Engineer: The target is a bacterial DUF488 domain-containing protein, with this sequence: MPVKTFQIGSPRGSREGLRIGAVRFLPRGVRKQDYARRDLFDVWFPVLAPSRKLLRALKNKDFTAAVRKSFFARYKKEMLASTDAKQAIELLARLGKRTDISVGCYCADEHMCHRSVLHALIRRAARKRM

The starting minibinder is: QSEVERAMERFRGRVERVLEGDEEDVEFFMRQLRKNKDEIERETREELRRNPGLSYVEVAEKVMLRLFGFLLFVLKAYRQAEA

Predicted starting complex, target first:
């Protein structure tokens, strides 16, 4: 089954399987044992989140369409330059062939969130002959 | 004062609640909305065509969250990490 995406906090959809939260920061005010019950995520997986440096840069620039596009291009570069991130993407790609999993972040709009970039990277890894 | 500017003023209350009154971050975020006013207006009008039963304010708020929600979350998260 192909890997899906989700928004953290949304009601679970059919066949989402294991919810993997690709976020830098944990939800505020929620105990760790309550994350799954409250529809947040099952696994916190920050290796696939944007770096703190990349996120900090957004505080110092106008958030124009160009800056938004540059941010996601830089996020893709971070993932592809990191051995740990590449190995995690390969794991999710292979795991997604065997069981339902989904990757997600906090944003409502998938296209304005790094999860769309991450999803594409996972799908590409899943299609490669290894 | 245009409809989009009125919608931004109403949205400020939500931004203030999310950022827990951090005036610097609230003003930074509101400045990003103002600098992107034309994009917000254009996207709001397009979304209104798809959702004719909703008010301008309702649609504009959804558009602002769609375009700037990631930034809002980043500002909130960094405030939390610095505490």
């Amino acid at each position: 089954m192909p890997v899906k995406t989700f928004q953290i906090g949304s009601p679970r959809g059919s066949r989402e399987g294991l919810r993997i939260g690709a976020v830098r920061f944990l939800p505020r005010g929620v105990r760790k044992q309550d994350y799954a019950r409250r529809d947040l995520f099952d696994v916190w997986f920050p290796v696939l989140a944007p770096s703190r440096k990349l996120l900090r840069a957004l505080k110092n620039k106008d958030f124009t369409a160009a800056v938004r596009k540059s941010f996601f291009a830089r996020y893709k570069k971070e993932m592809l330059a990191s051995t740990d991130a590449k190995q995690a993407i390969e794991l999710l790609a292979r795991l997604g062939k065997r069981t339902d999993i989904s990757v997600g972040c906090y944003c409502a709009d998938e296209h304005m969130c790094h999860r769309s970039v991450l999803h594409a990277l996972i799908r590409r890894a899943a299609r490669k002959r290894m | 004062q245009s409809e989009v500017e009125r919608a931004m003023e109403r949205f400020r209350g939500r931004v203030e609640r999310v950022l827990e009154g951090d005036e610097e971050d609230v003003e930074f975020f509101m400045r990003q909305l103002r600098k992107n006013k034309d994009e917000i207006e254009r996207e709001t009008r397009e979304e209104l065509r798809r959702n004719p039963g909703l008010s301008y304010v309702e649609v504009a708020e959804k558009v602002m969250l769609r375009l700037f929600g990631f930034l809002l979350f980043v500002l909130k998260a960094y405030r939390q990490a610095e505490a």

Analyst: All structures and outcomes here come from computation, not from experiment.

Engineer: The first variant pairs two binder mutations, E3→L and L67→I. E3, in helix 1, has no lasting contact with the target, while L67, in helix 3, only grazes the target's F63, R68 and M112. Does it bind more tightly or more loosely than the start?

Analyst: More tightly, by prediction, so both mutations carry forward. L3 stays off the target, while I67 rests against R68 and M112. The branched side chain may fit that surface better, but neither mutation is tested alone, so the credit can't be assigned.

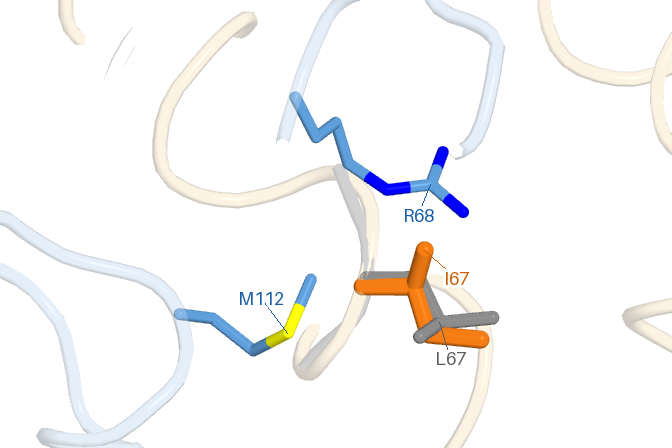
L67→I beside the target's R68 and M112, with the old side chain in gray, the new one in orange and target residues in blue. These views use one predicted model apiece and draw its polar contacts as dashes; the text counts only contacts that most of the models share.

Engineer: K35, in binder helix 2, lies against the target's D62 and forms a salt bridge with it. Is K35→V an upgrade?

Analyst: Yes, a large predicted upgrade, and it is kept. V35 still touches D62, which now makes a salt bridge with binder R31 and a hydrogen bond with binder Q32. Binder D25 also pairs with the target's K59. Removing the long lysine may let its neighbours reach better positions.

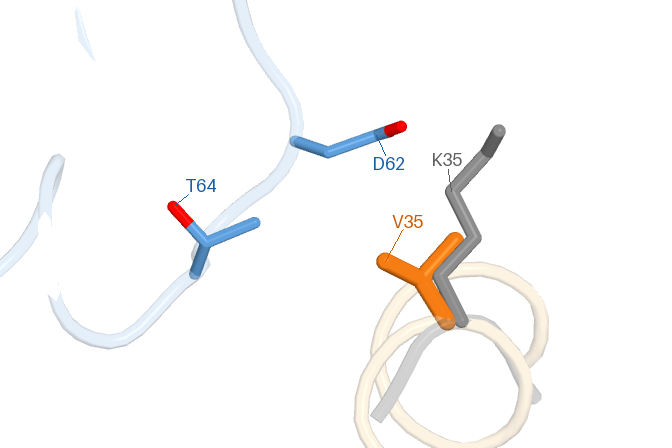
K35→V with the target's D62 and T64.

Engineer: Y78, in binder helix 3, leans on the target's R56 and K59. In the model, does Y78→L tighten or loosen the complex?

Analyst: It tightens the modelled complex and joins the best design so far. L78 retains those partners and also meets the target's F25 and L55. A compact, nonpolar side chain probably settles among these hydrophobic groups more easily than tyrosine.

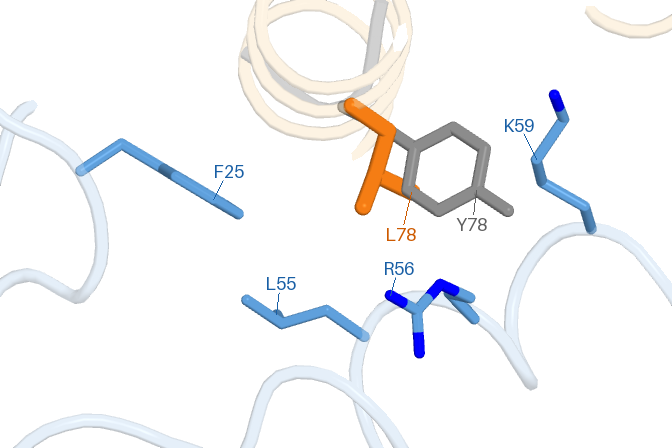
Y78→L among the target's F25, L55, R56 and K59.

Engineer: Binder Q80, in helix 3, touches the target's R28 and hydrogen-bonds to it through the backbone. Does Q80→E weaken binding?

Analyst: No, predicted binding looks unaffected, and Q80 stays. Glutamate makes the same contacts without forming a salt bridge to R28, which may be why the added charge earns nothing.

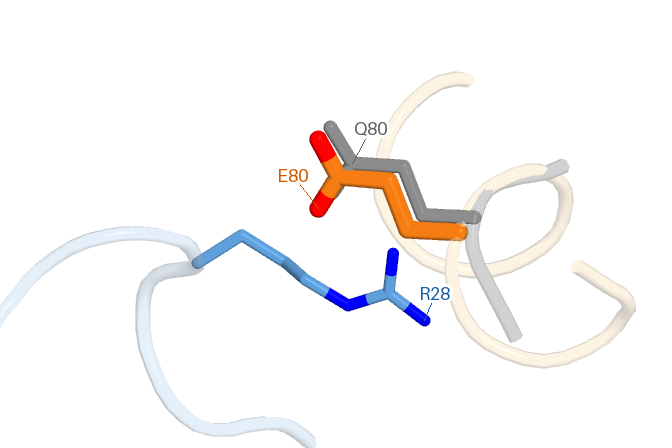
Q80→E next to the target's R28.

Engineer: D22 sits in a binder loop with no consistent target contact. Would ordering D22→S give me a better binder?

Analyst: No, the prediction is an equivalent binder, so D22 remains. Serine doesn't engage the target either, and there seems little here to gain or lose.

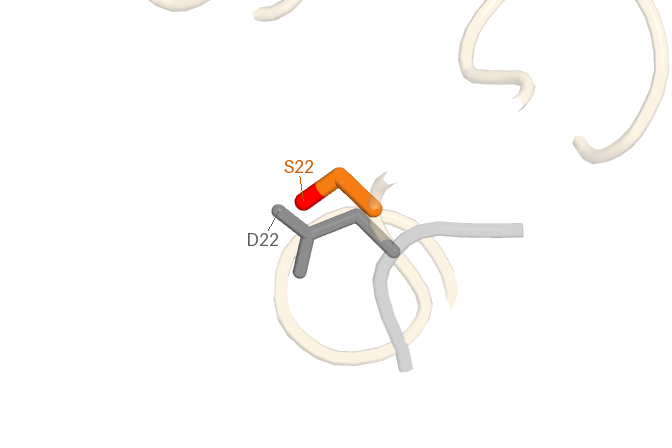
D22→S, with no target residue near enough to be drawn.

Engineer: Binder R31, in helix 2, has that salt bridge with the target's D62. Is R31→K favourable or unfavourable?

Analyst: Neither; it looks neutral in the model, and R31 is retained. Lysine forms the same bridge, suggesting that either positive side chain can serve.

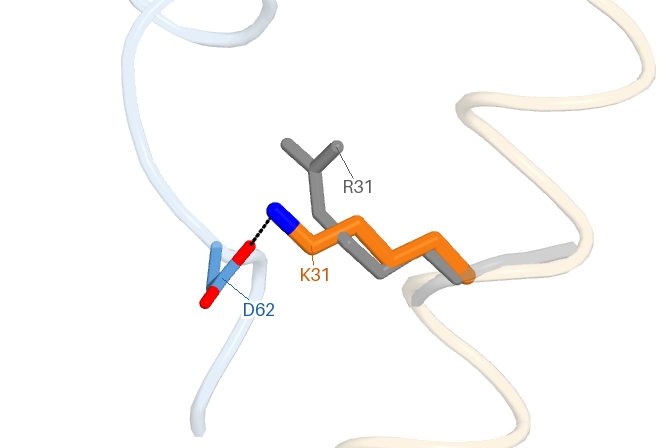
R31→K with the target's D62.

Engineer: A77, in binder helix 3, rests on the target's F25. Does the A77→G variant bind more tightly or more loosely than the best design so far?

Analyst: It is predicted to bind more tightly, and is carried forward. G77 hardly reaches F25, and binder Q80 loses its backbone hydrogen bond to the target's R28. However, binder E20 gains a salt bridge with R28, and binder F73 meets the target's C107. Glycine usually destabilizes a helix, but dropping the methyl group may let this one sit more comfortably against the target.

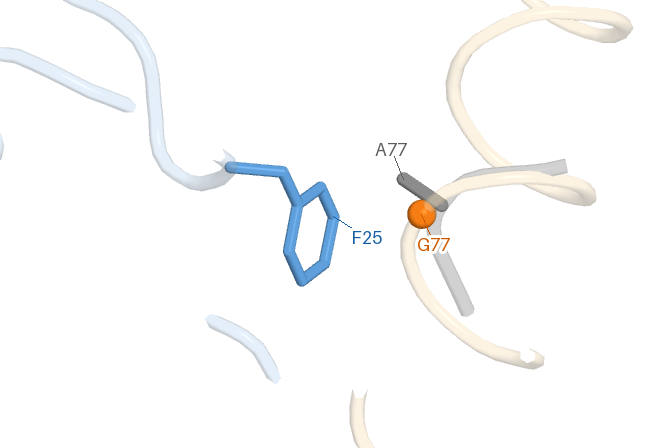
A77→G beside the target's F25.

Engineer: Binder N36, in helix 2, hydrogen-bonds to the backbone of the target's F63. Is N36→Y an upgrade?

Analyst: No, a large predicted downgrade, so N36 stays. Tyrosine instead contacts the target's T64 and bonds to the backbone of A65, while binder F28 picks up the target's K61. Binder V35 loses the target's D62, and binder E39 loses its salt bridge with R68. The bulky ring probably pushes helix 2 out of place.

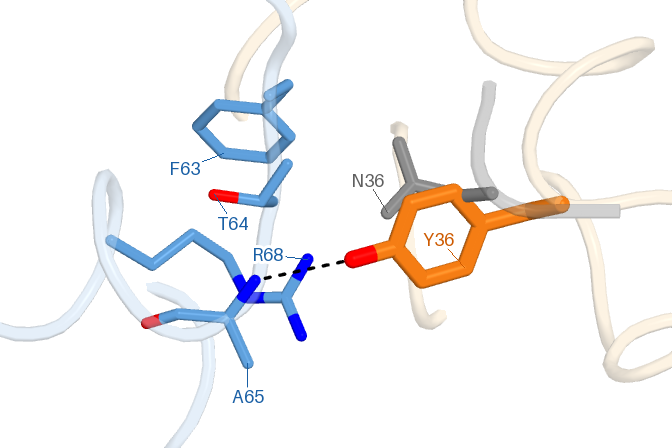
N36→Y with the target's F63, T64, A65 and R68.

Engineer: L71, in binder helix 3, sits against the target's F63. Does L71→V tighten or loosen the modelled complex?

Analyst: Neither; the model rates it about the same, and L71 remains. Valine touches the target's L58 as well as F63. Binder Q32 and F68 stop packing against F63, but binder F70 reaches it and the target's F72, and binder F28 reaches L58. The hydrophobic packing seems to rearrange at little cost.

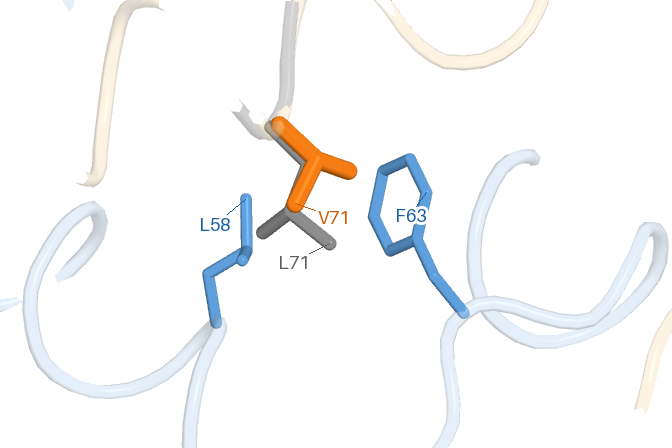
L71→V with the target's L58 and F63.

Engineer: Binder I67 currently contacts the target's M112. Does I67→V weaken binding?

Analyst: No, computed binding is essentially unchanged, and I67 stays. Valine still reaches M112, so isoleucine's extra carbon appears dispensable.

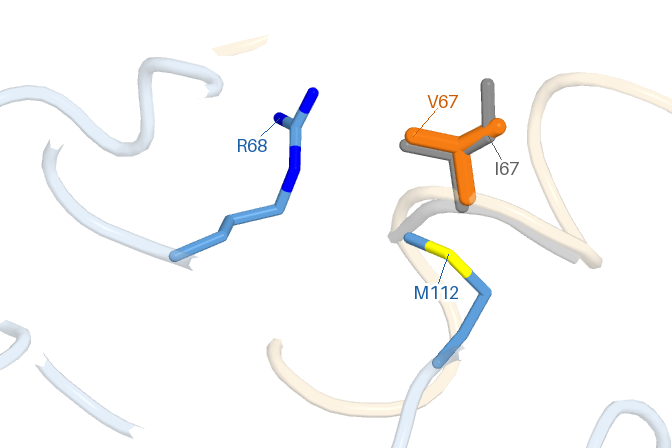
I67→V near the target's R68 and M112.

Engineer: Back to binder L71 and its contact with the target's F63. Would L71→G give me a better binder?

Analyst: No, a much worse one by prediction, and it is dropped. Glycine scarcely touches F63, and binder I67 loses the target's M112, although binder F68 gains the target's R68. Unlike valine, glycine leaves no side chain to cover the aromatic ring, and it may also loosen the helix.

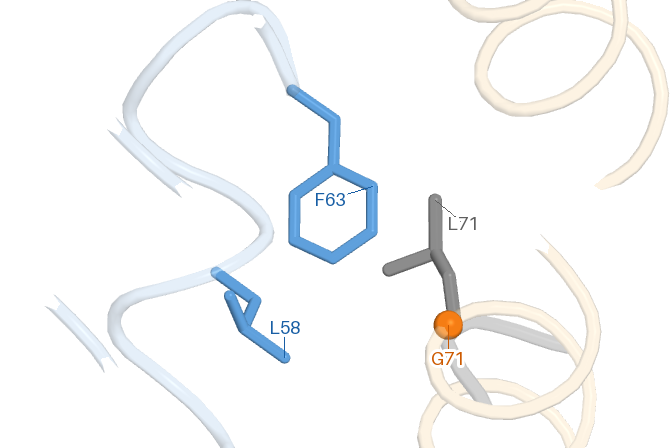
L71→G with the target's L58 and F63.

Engineer: F28, in binder helix 2, lies along the target's K59. Is F28→K favourable or unfavourable?

Analyst: Unfavourable in the model, so F28 is retained. The new lysine puts a positive charge close to K59, and binder V74 loses contact with the target's L58. Repulsion probably replaces the useful packing of a ring against K59's hydrocarbon stem.

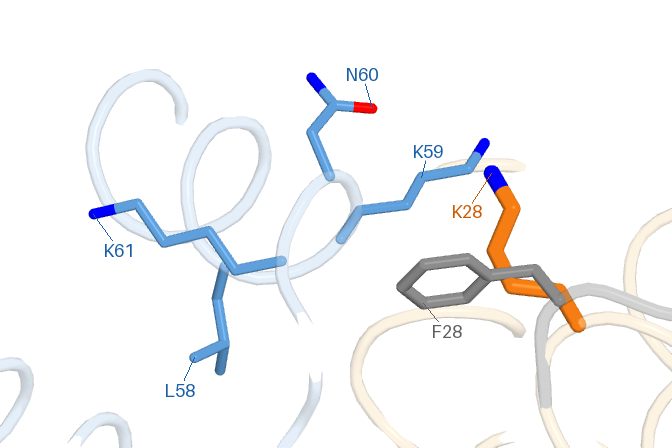
F28→K near the target's L58, K59, N60 and K61.

Engineer: Binder F73, in helix 3, contacts the target's Y106 and C107. Is binding tighter or looser with F73→Y?

Analyst: Neither; it is expected to bind about as well, and F73 stays. Tyrosine keeps Y106, trades C107 for the target's F25, and hydrogen-bonds to the backbone of R24 and F25. Those bonds may only repay the cost of taking the hydroxyl out of water.

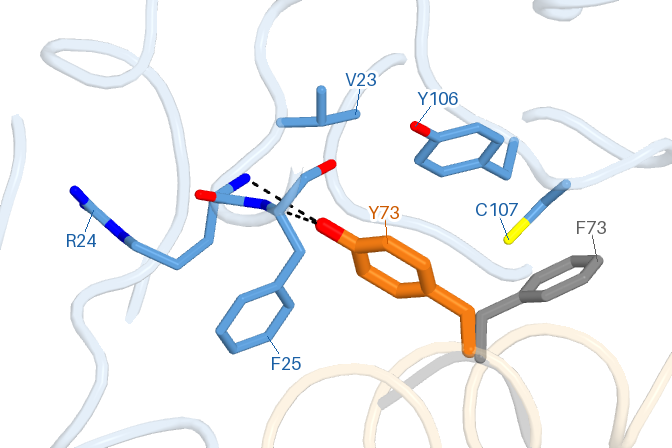
F73→Y with the target's V23, R24, F25, Y106 and C107.

Engineer: Is L71→R, again replacing the binder leucine that rests on the target's F63, an upgrade?

Analyst: No, it is a severe downgrade in the predictions and is discarded. Arginine touches the target's F63 and L58 and bonds to L58's backbone. Binder D25 and F28 both lose the target's K59, and binder Q32 no longer packs against F63. New contacts, including a salt bridge from binder E82 to K59, don't compensate. A long, charged side chain in this hydrophobic spot probably disturbs helix 2's hold on the target.

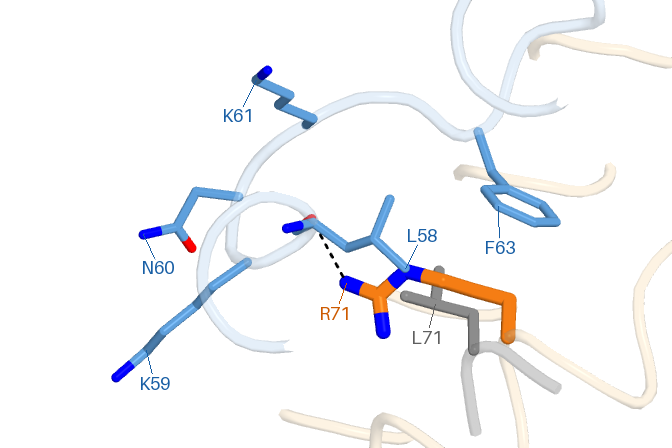
L71→R with the target's L58, K59, N60, K61 and F63.

Engineer: Returning to binder F73, against the target's Y106 and C107, does F73→L tighten or loosen the complex?

Analyst: Neither; the modelled complex holds about as well, so F73 remains. Leucine keeps Y106 but misses C107, and binder A81 loses the target's F25. Taken with the tyrosine variant, this suggests that covering Y106 is enough, with or without a ring.

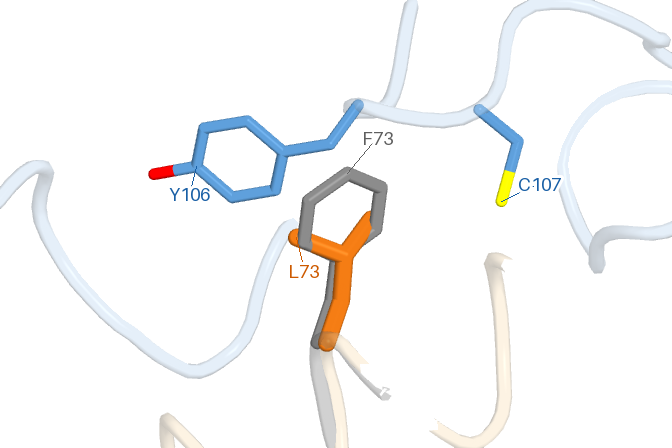
F73→L beside the target's Y106 and C107.

Engineer: This variant combines R31→K with N51→F. Binder R31 pairs with the target's D62, while N51, in a binder loop, makes no persistent target contact. Does the combination weaken binding?

Analyst: No, predicted binding looks about the same, and neither mutation is kept. K31 preserves the salt bridge, as it does alone, and F51 finds no partner on the target.

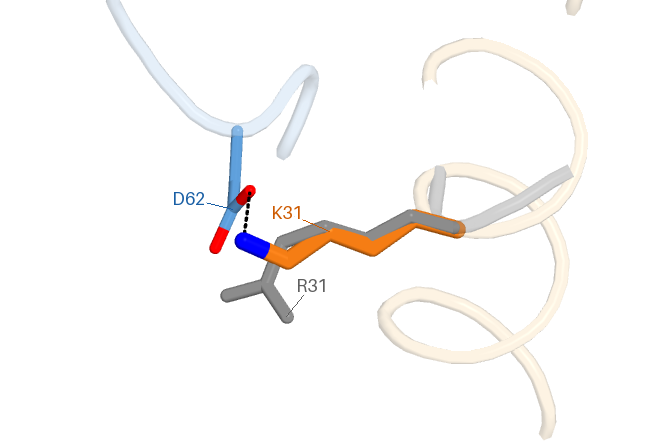
R31→K from the paired variant, with the target's D62.

Engineer: Which design is best overall?

Analyst: The one carrying E3→L, K35→V, L67→I, A77→G and Y78→L. It is predicted to bind far better than the start, and its modelled interface is a confident one. Its sequence is: QSLVERAMERFRGRVERVLEGDEEDVEFFMRQLRVNKDEIERETREELRRNPGLSYVEVAEKVMLRIFGFLLFVLKGLRQAEA

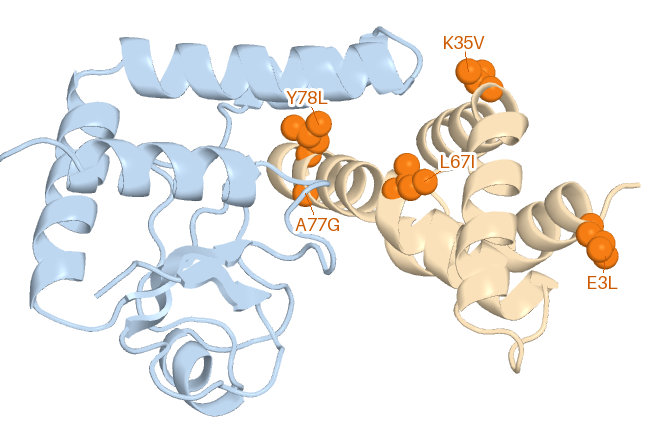
The whole final complex, with the target in pale blue, the binder in pale orange and side chains that differ from the start as orange spheres.

Engineer: What does this target want from a binder?

Analyst: The predictions favour a hydrophobic face on binder helix 3. Position 71 needs a nonpolar side chain, leucine or valine, against the target's F63. Leucine suits position 78, near the target's F25, R56 and K59, and glycine does better than alanine at 77. Isoleucine or valine serves at 67 against the target's M112, and phenylalanine, tyrosine or leucine at 73 against Y106. Binder F68, F70, V74 and L75 complete this face, though no variant tests them.

On helix 2, the predictions favour valine over lysine at 35 and arginine or lysine at 31, both beside the target's D62. They also favour keeping binder N36 for the backbone of the target's F63, and binder F28 against K59. Further modelled salt bridges join binder E20, D25, E39 and R66 to the target's R28, K59, R68 and D109, respectively.

The changes to avoid, by prediction, are glycine or arginine at binder position 71, a bulky ring at 36, and a positive charge at 28 facing the target's K59.